Client: The target is the DUF3263 domain-containing protein from Actinorhabdospora filicis.

Target sequence: MSLSPLELSVLRFEKAWWKRPGVKEQKIREVFGWTLTQYYQRLNALVERPEAMAAEPRVVRRLQRMRARRMYWQ

Starting binder: SKKEVEALKRIGEMVLNPKTSVEEIAEEIKKEFGVKESAIKDLIEFLKEAKKMESPEEVFDYLNESILKIQEKEEEEAQ

This is the structural model for those sequences.
């Protein structure tokens, strides 16, 4: 199944470079009307889908690397 | 890799140490992750924001994302 327009926009939102963490949260509220929790719930579900890898392979690979490194934090 | 995570943890400790300068930390990141000289300005900007954080976990997550985005940009420019 292909990604919905909303799902694509979430994935492509991750391509932007947010130099300050608070700026990203503010833009998420402005663009999607979501909290950070809601945003990351949707993003984490997208990372597991083959359709997301097909649409934005660099973004998905980066997010997978971030998750893999985070697993070693503890 | 596990070595990368250990490096991020050590660098995060440097960020949390008020005696360690952002320039010193940027050089360590360049050494450990191979970031090009052209990215040092962006790296220093990230580090100034990271210095405002108090949590080791928050610093780790911020460095993890910031360094990967710099590396991704450098890969795109190399194509």
């Amino acid at each position: 199944m292909s990604l919905s327009p909303l799902e694509l926009s979430v994935l492509r939102f991750e391509k932007a470079w947010w130099k300050r963490p608070g700026v990203k949260e503010q833009k998420i509220r402005e663009v999607f009307g979501w909290t950070l929790t809601q945003y990351y719930q949707r993003l984490n579900a997208l990372v597991e889908r083959p359709e997301a890898m097909a649409a934005e392979p660099r973004v998905v690979r980066r997010l997978q690397r971030m998750r893999a490194r985070r697993m070693y934090w503890q | 890799s596990k070595k990368e995570v250990e490096a991020l943890k050590r660098i995060g400790e440097m960020v949390l140490n008020p005696k360690t300068s952002v320039e010193e930390i940027a050089e360590e990141i360049k050494k450990e992750f191979g970031v090009k000289e052209s990215a040092i300005k962006d790296l220093i900007e990230f580090l100034k924001e990271a210095k405002k954080m108090e949590s080791p976990e928050e610093v780790f997550d911020y460095l993890n994302e910031s360094i990967l985005k710099i590396q991704e940009k450098e890969e795109e420019e190399a194509q």

Consultant: Every structure and change in binding described here is computed, not measured.

Client: In the first round, is Asp42Glu on the binder predicted to harm or help the complex?

Consultant: Neither; it is roughly neutral. Both side chains, in helix 3, rest against the target's Trp17, but the longer Glu loses the salt bridge to its Lys19. That bridge seems dispensable, and the starting design remains the baseline.

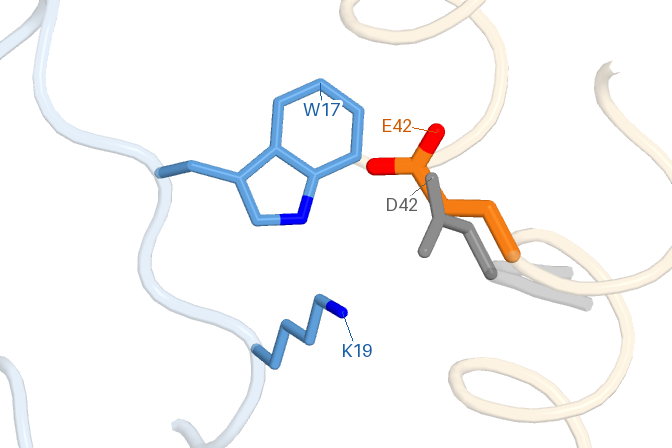
Asp42Glu beside the target's Trp17 and Lys19, with the old side chain gray, the new one orange and target residues blue. Dashes in these pictures mark polar contacts in a single prediction; only those that persist from model to model count as bonds in the text.

Client: How does Phe33Lys/Phe46Gly/Glu49Tyr change predicted binding?

Consultant: It leaves binding about as is. Lys33 puts a positive charge near the target's Arg69, and Gly46 gives up packing on its Trp17 and Lys19. Tyr49 loses a salt bridge to the target's Arg20 but lies against both Arg20 and Pro21. Gains and losses may cancel, and the edits are not kept.

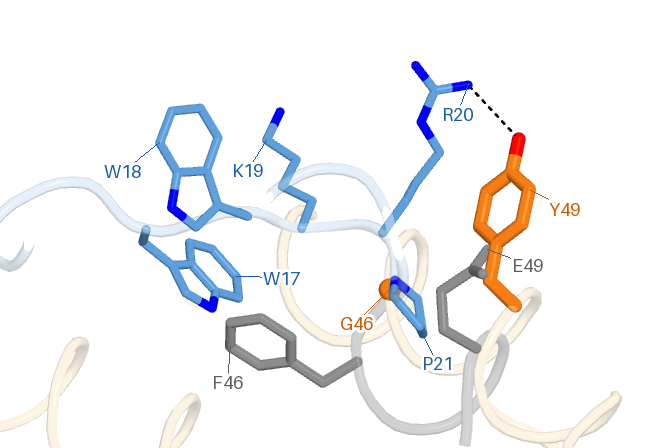
Glu49Tyr and Phe46Gly with the target's Trp17, Lys19, Arg20 and Pro21.

Client: If the binder carried Glu4Asp/Phe33Leu/Lys69Glu, would its predicted binding get stronger?

Consultant: No, it would weaken. Asp4 still pairs with the target's Arg69, and Leu33 loses only a glancing contact. In helix 4, Glu69 turns a repulsion with the target's Arg62 into a salt bridge but loses the hydrogen bond to the backbone of its Ala16. That bond may matter more than matching charges, though three simultaneous edits leave the cause open.

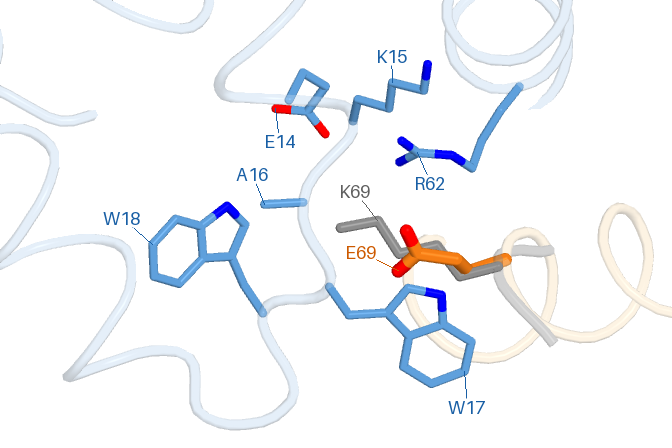
Lys69Glu among the target's Glu14, Ala16, Trp17 and Arg62.

Client: If Glu65Ile were made, would predicted binding suffer?

Consultant: Yes, it would. The binder's Glu65, in helix 4, touches the target's Met66 and pairs with its Lys24, despite sitting near the like-charged Glu14. Ile keeps only the Met66 contact. A branched, nonpolar side chain may be a poor fit among these charges.

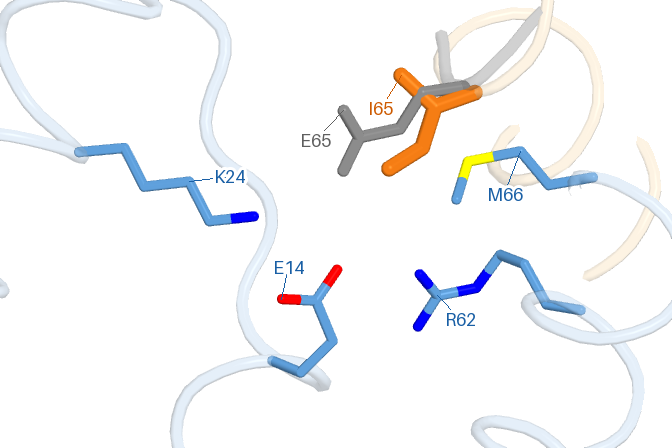
Glu65Ile with the target's Glu14, Lys24 and Met66.

Client: Is Leu68Arg expected to be harmful or helpful?

Consultant: Very harmful, with no reliable bound arrangement predicted. The binder's Leu68 nestles among the target's Arg62, Arg65, Met66 and Arg69. Leucine suits methionine and the hydrocarbon stems of arginines, whereas another positive charge there is probably repelled.

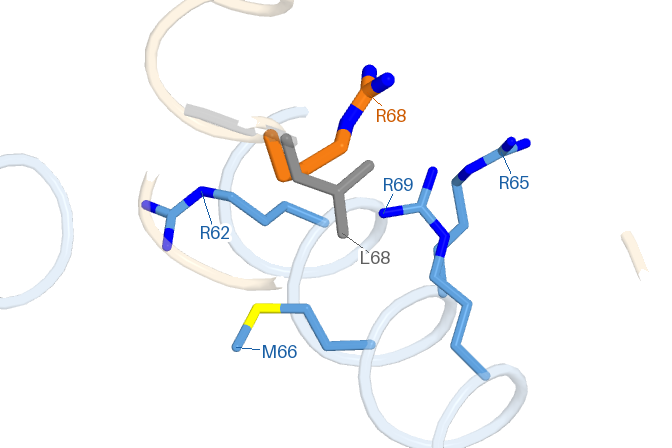
Leu68Arg amid the target's Arg62, Arg65, Met66 and Arg69.

Client: What does Phe46Ile/Tyr62Phe/Asn64Asp do to predicted binding?

Consultant: It boosts binding, and this becomes the baseline. Ile46 preserves the packing on the target's Trp17 and Lys19. Phe62 lacks the hydroxyl that bonded to the Lys19 backbone, and instead leans on Lys19 as well as Pro21. Asp64 exchanges hydrogen bonds and packing at the target's Met66 and Arg69 for a salt bridge with Arg69. An acid suits this arginine-rich helix, but no single edit can take the credit.

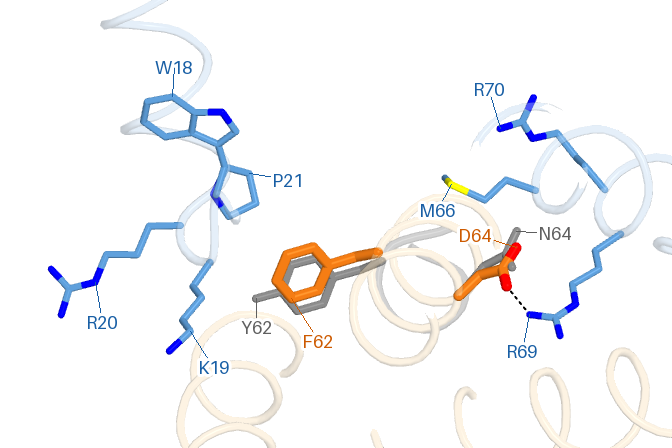
Asn64Asp and Tyr62Phe with the target's Lys19, Pro21, Met66 and Arg69.

Client: With Ser66Phe, would the binder be expected to hold more tightly?

Consultant: No, binding would stay about the same. Ser66, in helix 4, only grazes the target's Trp17, while Phe packs against it. However, the binder's Asp42 and Ile46 lose their contacts with that ring, so the edit may just trade one contact for others. Ser stays in the baseline.

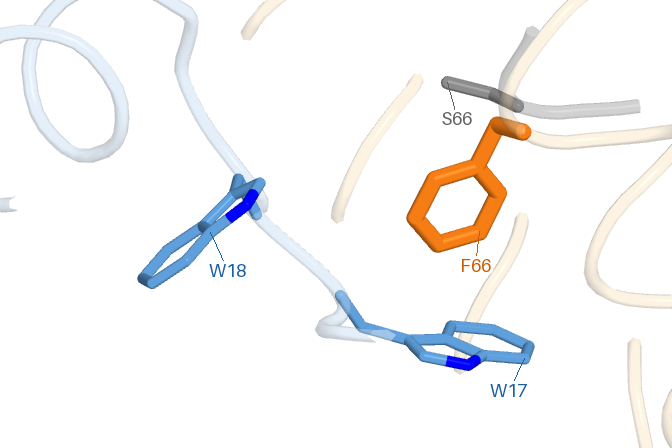
Ser66Phe next to the target's Trp17 and Trp18.

Client: Would Glu65Tyr/Ser66Ile/Lys69Ala cost any predicted binding?

Consultant: Yes, binding would suffer. Tyr65 gains a hydrogen bond to the backbone of the target's Trp18 and packs on its Arg62, while Ile66 hardly reaches the target. Ala69 forfeits everything the lysine does in the baseline: bonds to the backbone of the target's Glu14 and Ala16, and packing on Trp17 and Arg62. That loss is a plausible cause, though it is not isolated.

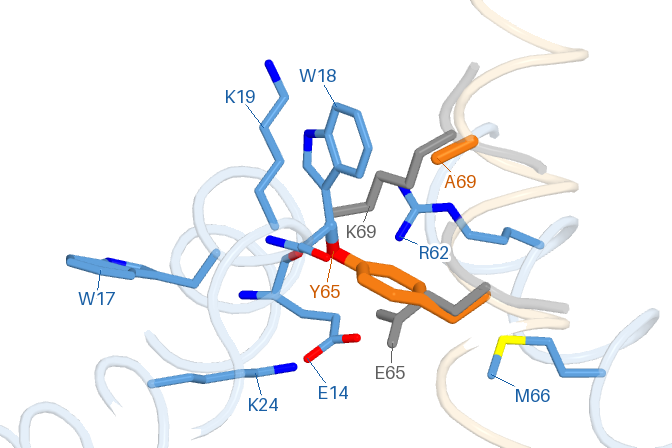
Glu65Tyr and Lys69Ala with the target's Glu14, Trp17, Trp18 and Arg62.

Client: Does Glu45Phe/Met53Leu/Glu65Asn help or harm the modelled complex?

Consultant: It harms it badly, and no trustworthy placement of the binder emerges. In the baseline, Glu45 pairs with the target's Lys19, the loop residue Met53 brushes its Pro21, and Glu65 touches its Met66. Removing two acids facing a largely positive surface could be responsible, but the edits cannot be separated.

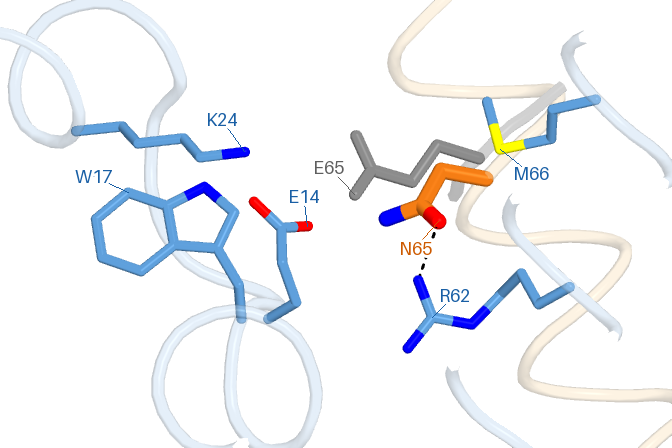
Glu65Asn near the target's Glu14, Lys24 and Met66.

Client: Briefly, how is Ile46Met/Phe62Trp/Asp64Phe predicted to affect binding?

Consultant: It erodes binding. Met46 keeps the target's Trp17 but lets go of Lys19, and Trp62 extends its packing to the target's Arg20. Phe64 lies against the target's Met66 and Arg69 but cannot form the salt bridge. The bridges from the binder's Glu45 and Glu49 vanish too, so added bulk seems not to repay the lost charge pairs.

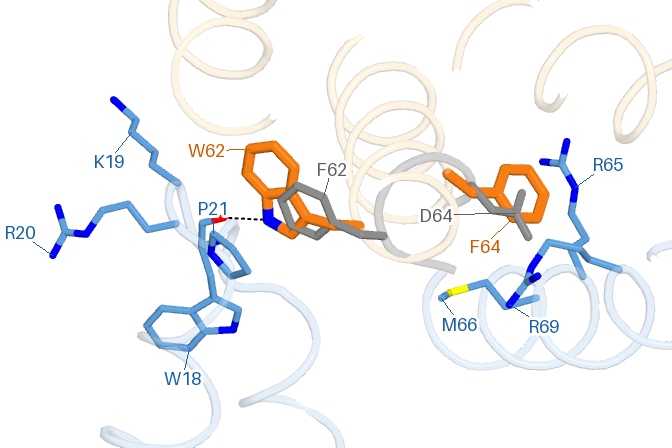
Phe62Trp and Asp64Phe with the target's Lys19, Arg20, Pro21, Met66 and Arg69.

Client: Would Asp42Ile strengthen predicted binding?

Consultant: No, it would stay about level. Ile still touches the target's Trp17, while the salt bridges to its Lys19 from binder positions 42 and 45 both disappear. As with Glu at 42, pairing with Lys19 looks optional. The baseline keeps Asp.

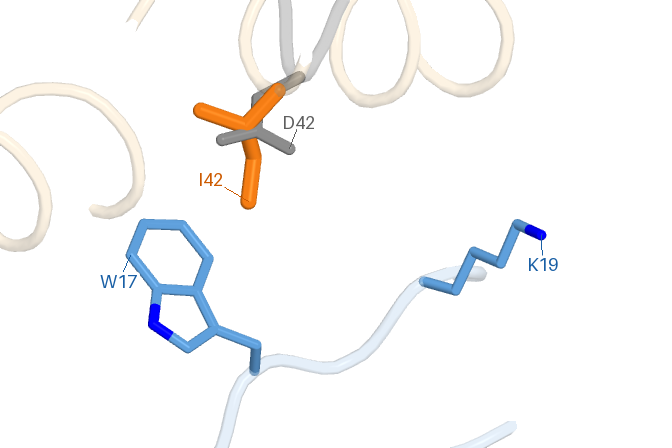
Asp42Ile beside the target's Trp17 and Lys19.

Client: If Glu4Asp/Glu49Thr/Lys69Gly were made, would binding be expected to suffer?

Consultant: Yes, severely, and no convincing complex is predicted. Thr49 removes the acid that pairs with the target's Arg20, and Asp4 shortens one that pairs with its Arg69. Gly69 removes the side chain that reaches the target's backbone, and may also loosen helix 4. All three designs replacing the binder's Lys69 fare worse, though each carries other edits.

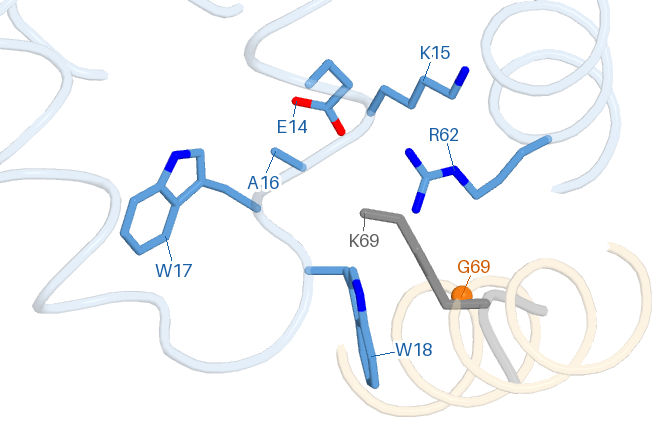
Lys69Gly with the target's Glu14, Ala16, Trp17 and Arg62.

Client: Is Glu57Asp harmful or helpful in the predictions?

Consultant: Neither, really. Near the start of helix 4, Glu57 lies against the target's Trp73. The shorter Asp hydrogen-bonds to it instead, and the binder's Pro56 loses its contact with the ring. It looks like an even exchange, and Glu stays.

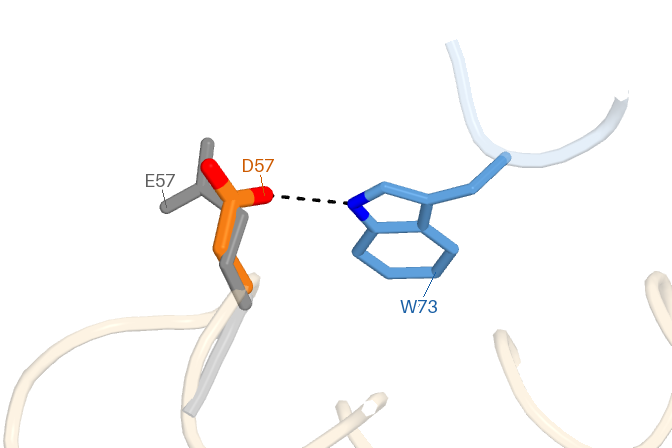
Glu57Asp beside the target's Trp73.

Client: How does Ser66Lys change predicted binding?

Consultant: It boosts binding greatly and becomes the baseline. Where Ser scarcely meets the target's Trp17, Lys packs along the ring and hydrogen-bonds to the backbone of its Trp18. The binder's Asp42 loses its contacts, evidently at little cost. Since Phe at 66 also packs on Trp17 without a gain, the likely advantage is a long, flexible stem ending in a hydrogen-bond donor.

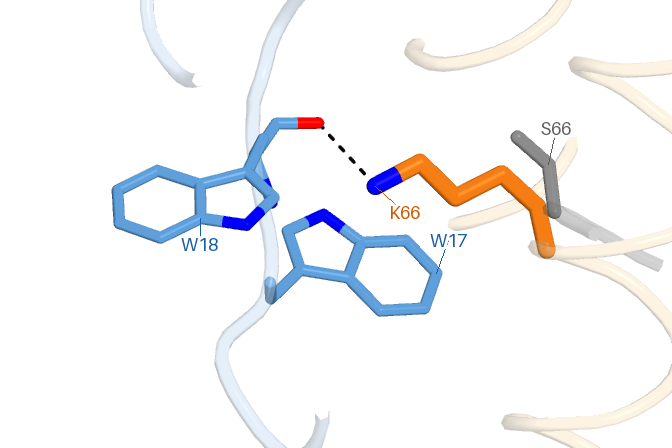
Ser66Lys with the target's Trp17 and Trp18.

Client: If the binder carried Glu65Val, would modelled binding get stronger?

Consultant: No, it would weaken sharply, leaving no dependable bound structure. In this baseline, Glu65 touches the target's Met66 and sits near its Glu14 with no Lys24 bridge, so the contacts do not explain the loss. Both Val and Ile branch close to the backbone, which may suit this helical site poorly.

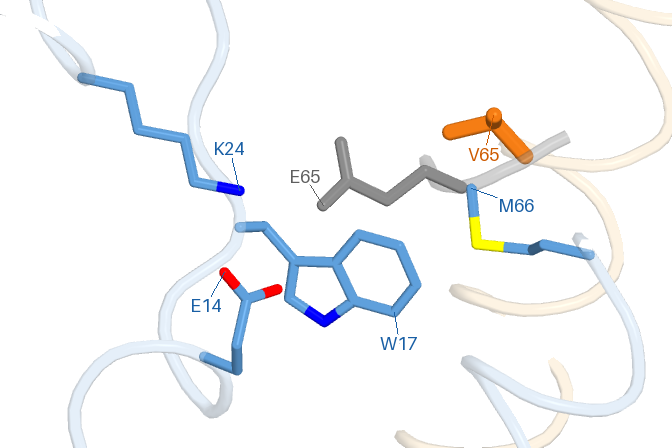
Glu65Val near the target's Glu14, Lys24 and Met66.

Client: Would predicted binding suffer under Ile46Tyr/Phe60Tyr/Asp61Tyr?

Consultant: Yes, heavily; the binder cannot be placed with confidence. In the baseline, Ile46 touches the target's Trp17, Phe60 lies against its Arg69 and Trp73, and Asp61 pairs with its Arg70. The tyrosines could crowd these sites, and one removes a charge pair, but their effects are entangled.

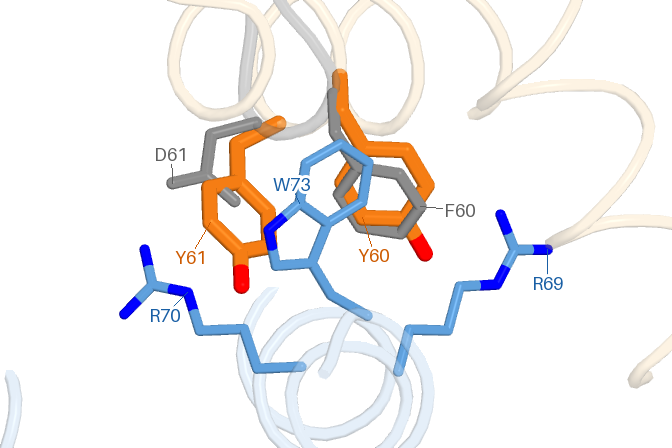
Asp61Tyr and Phe60Tyr with the target's Arg69, Arg70 and Trp73.

Client: Is Asp61Phe alone predicted to help or harm?

Consultant: It does great harm. Phe packs on the target's Arg70 and Trp73 but gives up the salt bridge to Arg70. This suggests that the position needs its negative charge more than extra contact, which also fits the previous round.

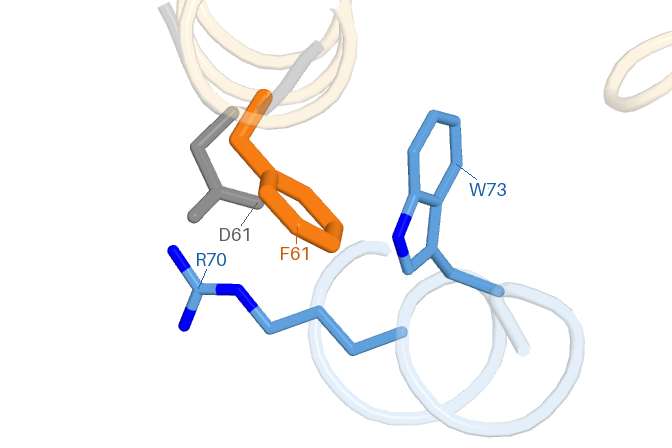
Asp61Phe beside the target's Arg70 and Trp73.

Client: What is the expected effect of Glu72Met on binding?

Consultant: It erodes binding steeply. Glu72, further along helix 4, forms a salt bridge with the target's Arg62. Met touches the target's Arg58, Arg61, Arg62 and Arg65 but offsets none of their charge. The binder's Ile70 also comes away from the target's Trp17. Again, wider packing seems a poor substitute for an acid.

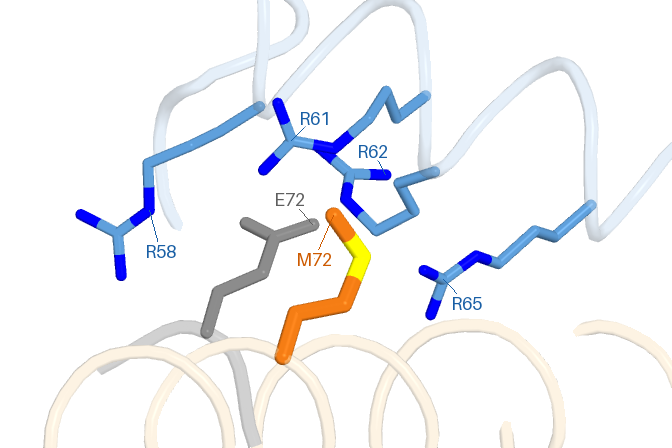
Glu72Met among the target's Arg58, Arg61, Arg62 and Arg65.

Client: Would Lys66Asn make predicted binding stronger?

Consultant: No, it would weaken. Asn hydrogen-bonds to the target's Trp17 but loses both the packing on that ring and the bond to the Trp18 backbone. The binder's Asp42 and Glu45 regain their bridges to the target's Lys19 without making up the difference, which supports the idea that lysine's reach matters.

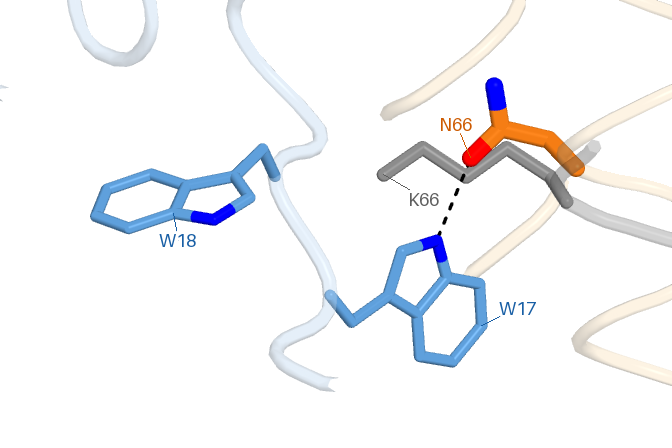
Lys66Asn with the target's Trp17 and Trp18.

Client: Which design comes out best overall?

Consultant: The one carrying Phe46Ile/Tyr62Phe/Asn64Asp/Ser66Lys. It is predicted to bind far better than the starting design, with a confidently modelled interface.

Its sequence: SKKEVEALKRIGEMVLNPKTSVEEIAEEIKKEFGVKESAIKDLIEILKEAKKMESPEEVFDFLDEKILKIQEKEEEEAQ

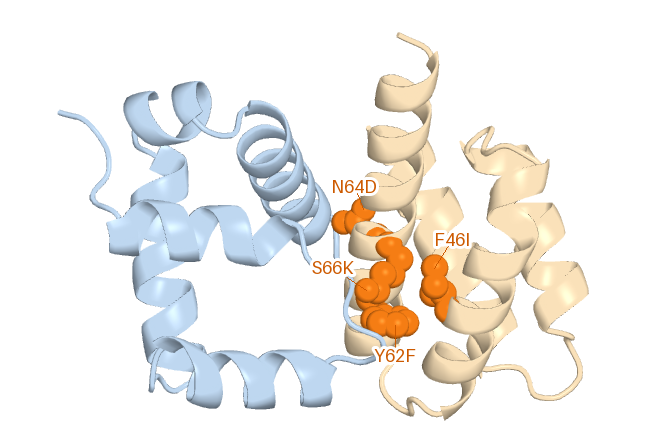
The whole final complex, with the target pale blue, the binder pale orange and the side chains that differ from the start as orange spheres.

Client: So what does this target want from a binder?

Consultant: The predictions favor an interface carried mainly by helix 4, with acids facing the target's arginines. The binder's Asp61 pairs with Arg70 and its Glu72 with Arg62, and a nonpolar replacement at either is very costly. Asp64, opposite the target's Arg69, fits the same pattern, though it is never tested alone. Leu68 supplies nonpolar packing between the target's Met66 and nearby arginines.

At the target's loop around Trp17, they favor long side chains that lie along the ring and donate hydrogen bonds to the backbone. The evidence is clearest for the binder's Lys66 and suggestive for its Lys69. The binder's Ile46, Phe60 and Phe62 add packing on the target's Trp17, Trp73 and Pro21, respectively. Binder position 42 tolerates Glu or Ile, and 57 tolerates Asp.

The changes to avoid in the binder are a positive charge at 68, Ile or Val in place of Glu65, shortening Lys66, and trading the acids at 61 or 72 for hydrophobic bulk.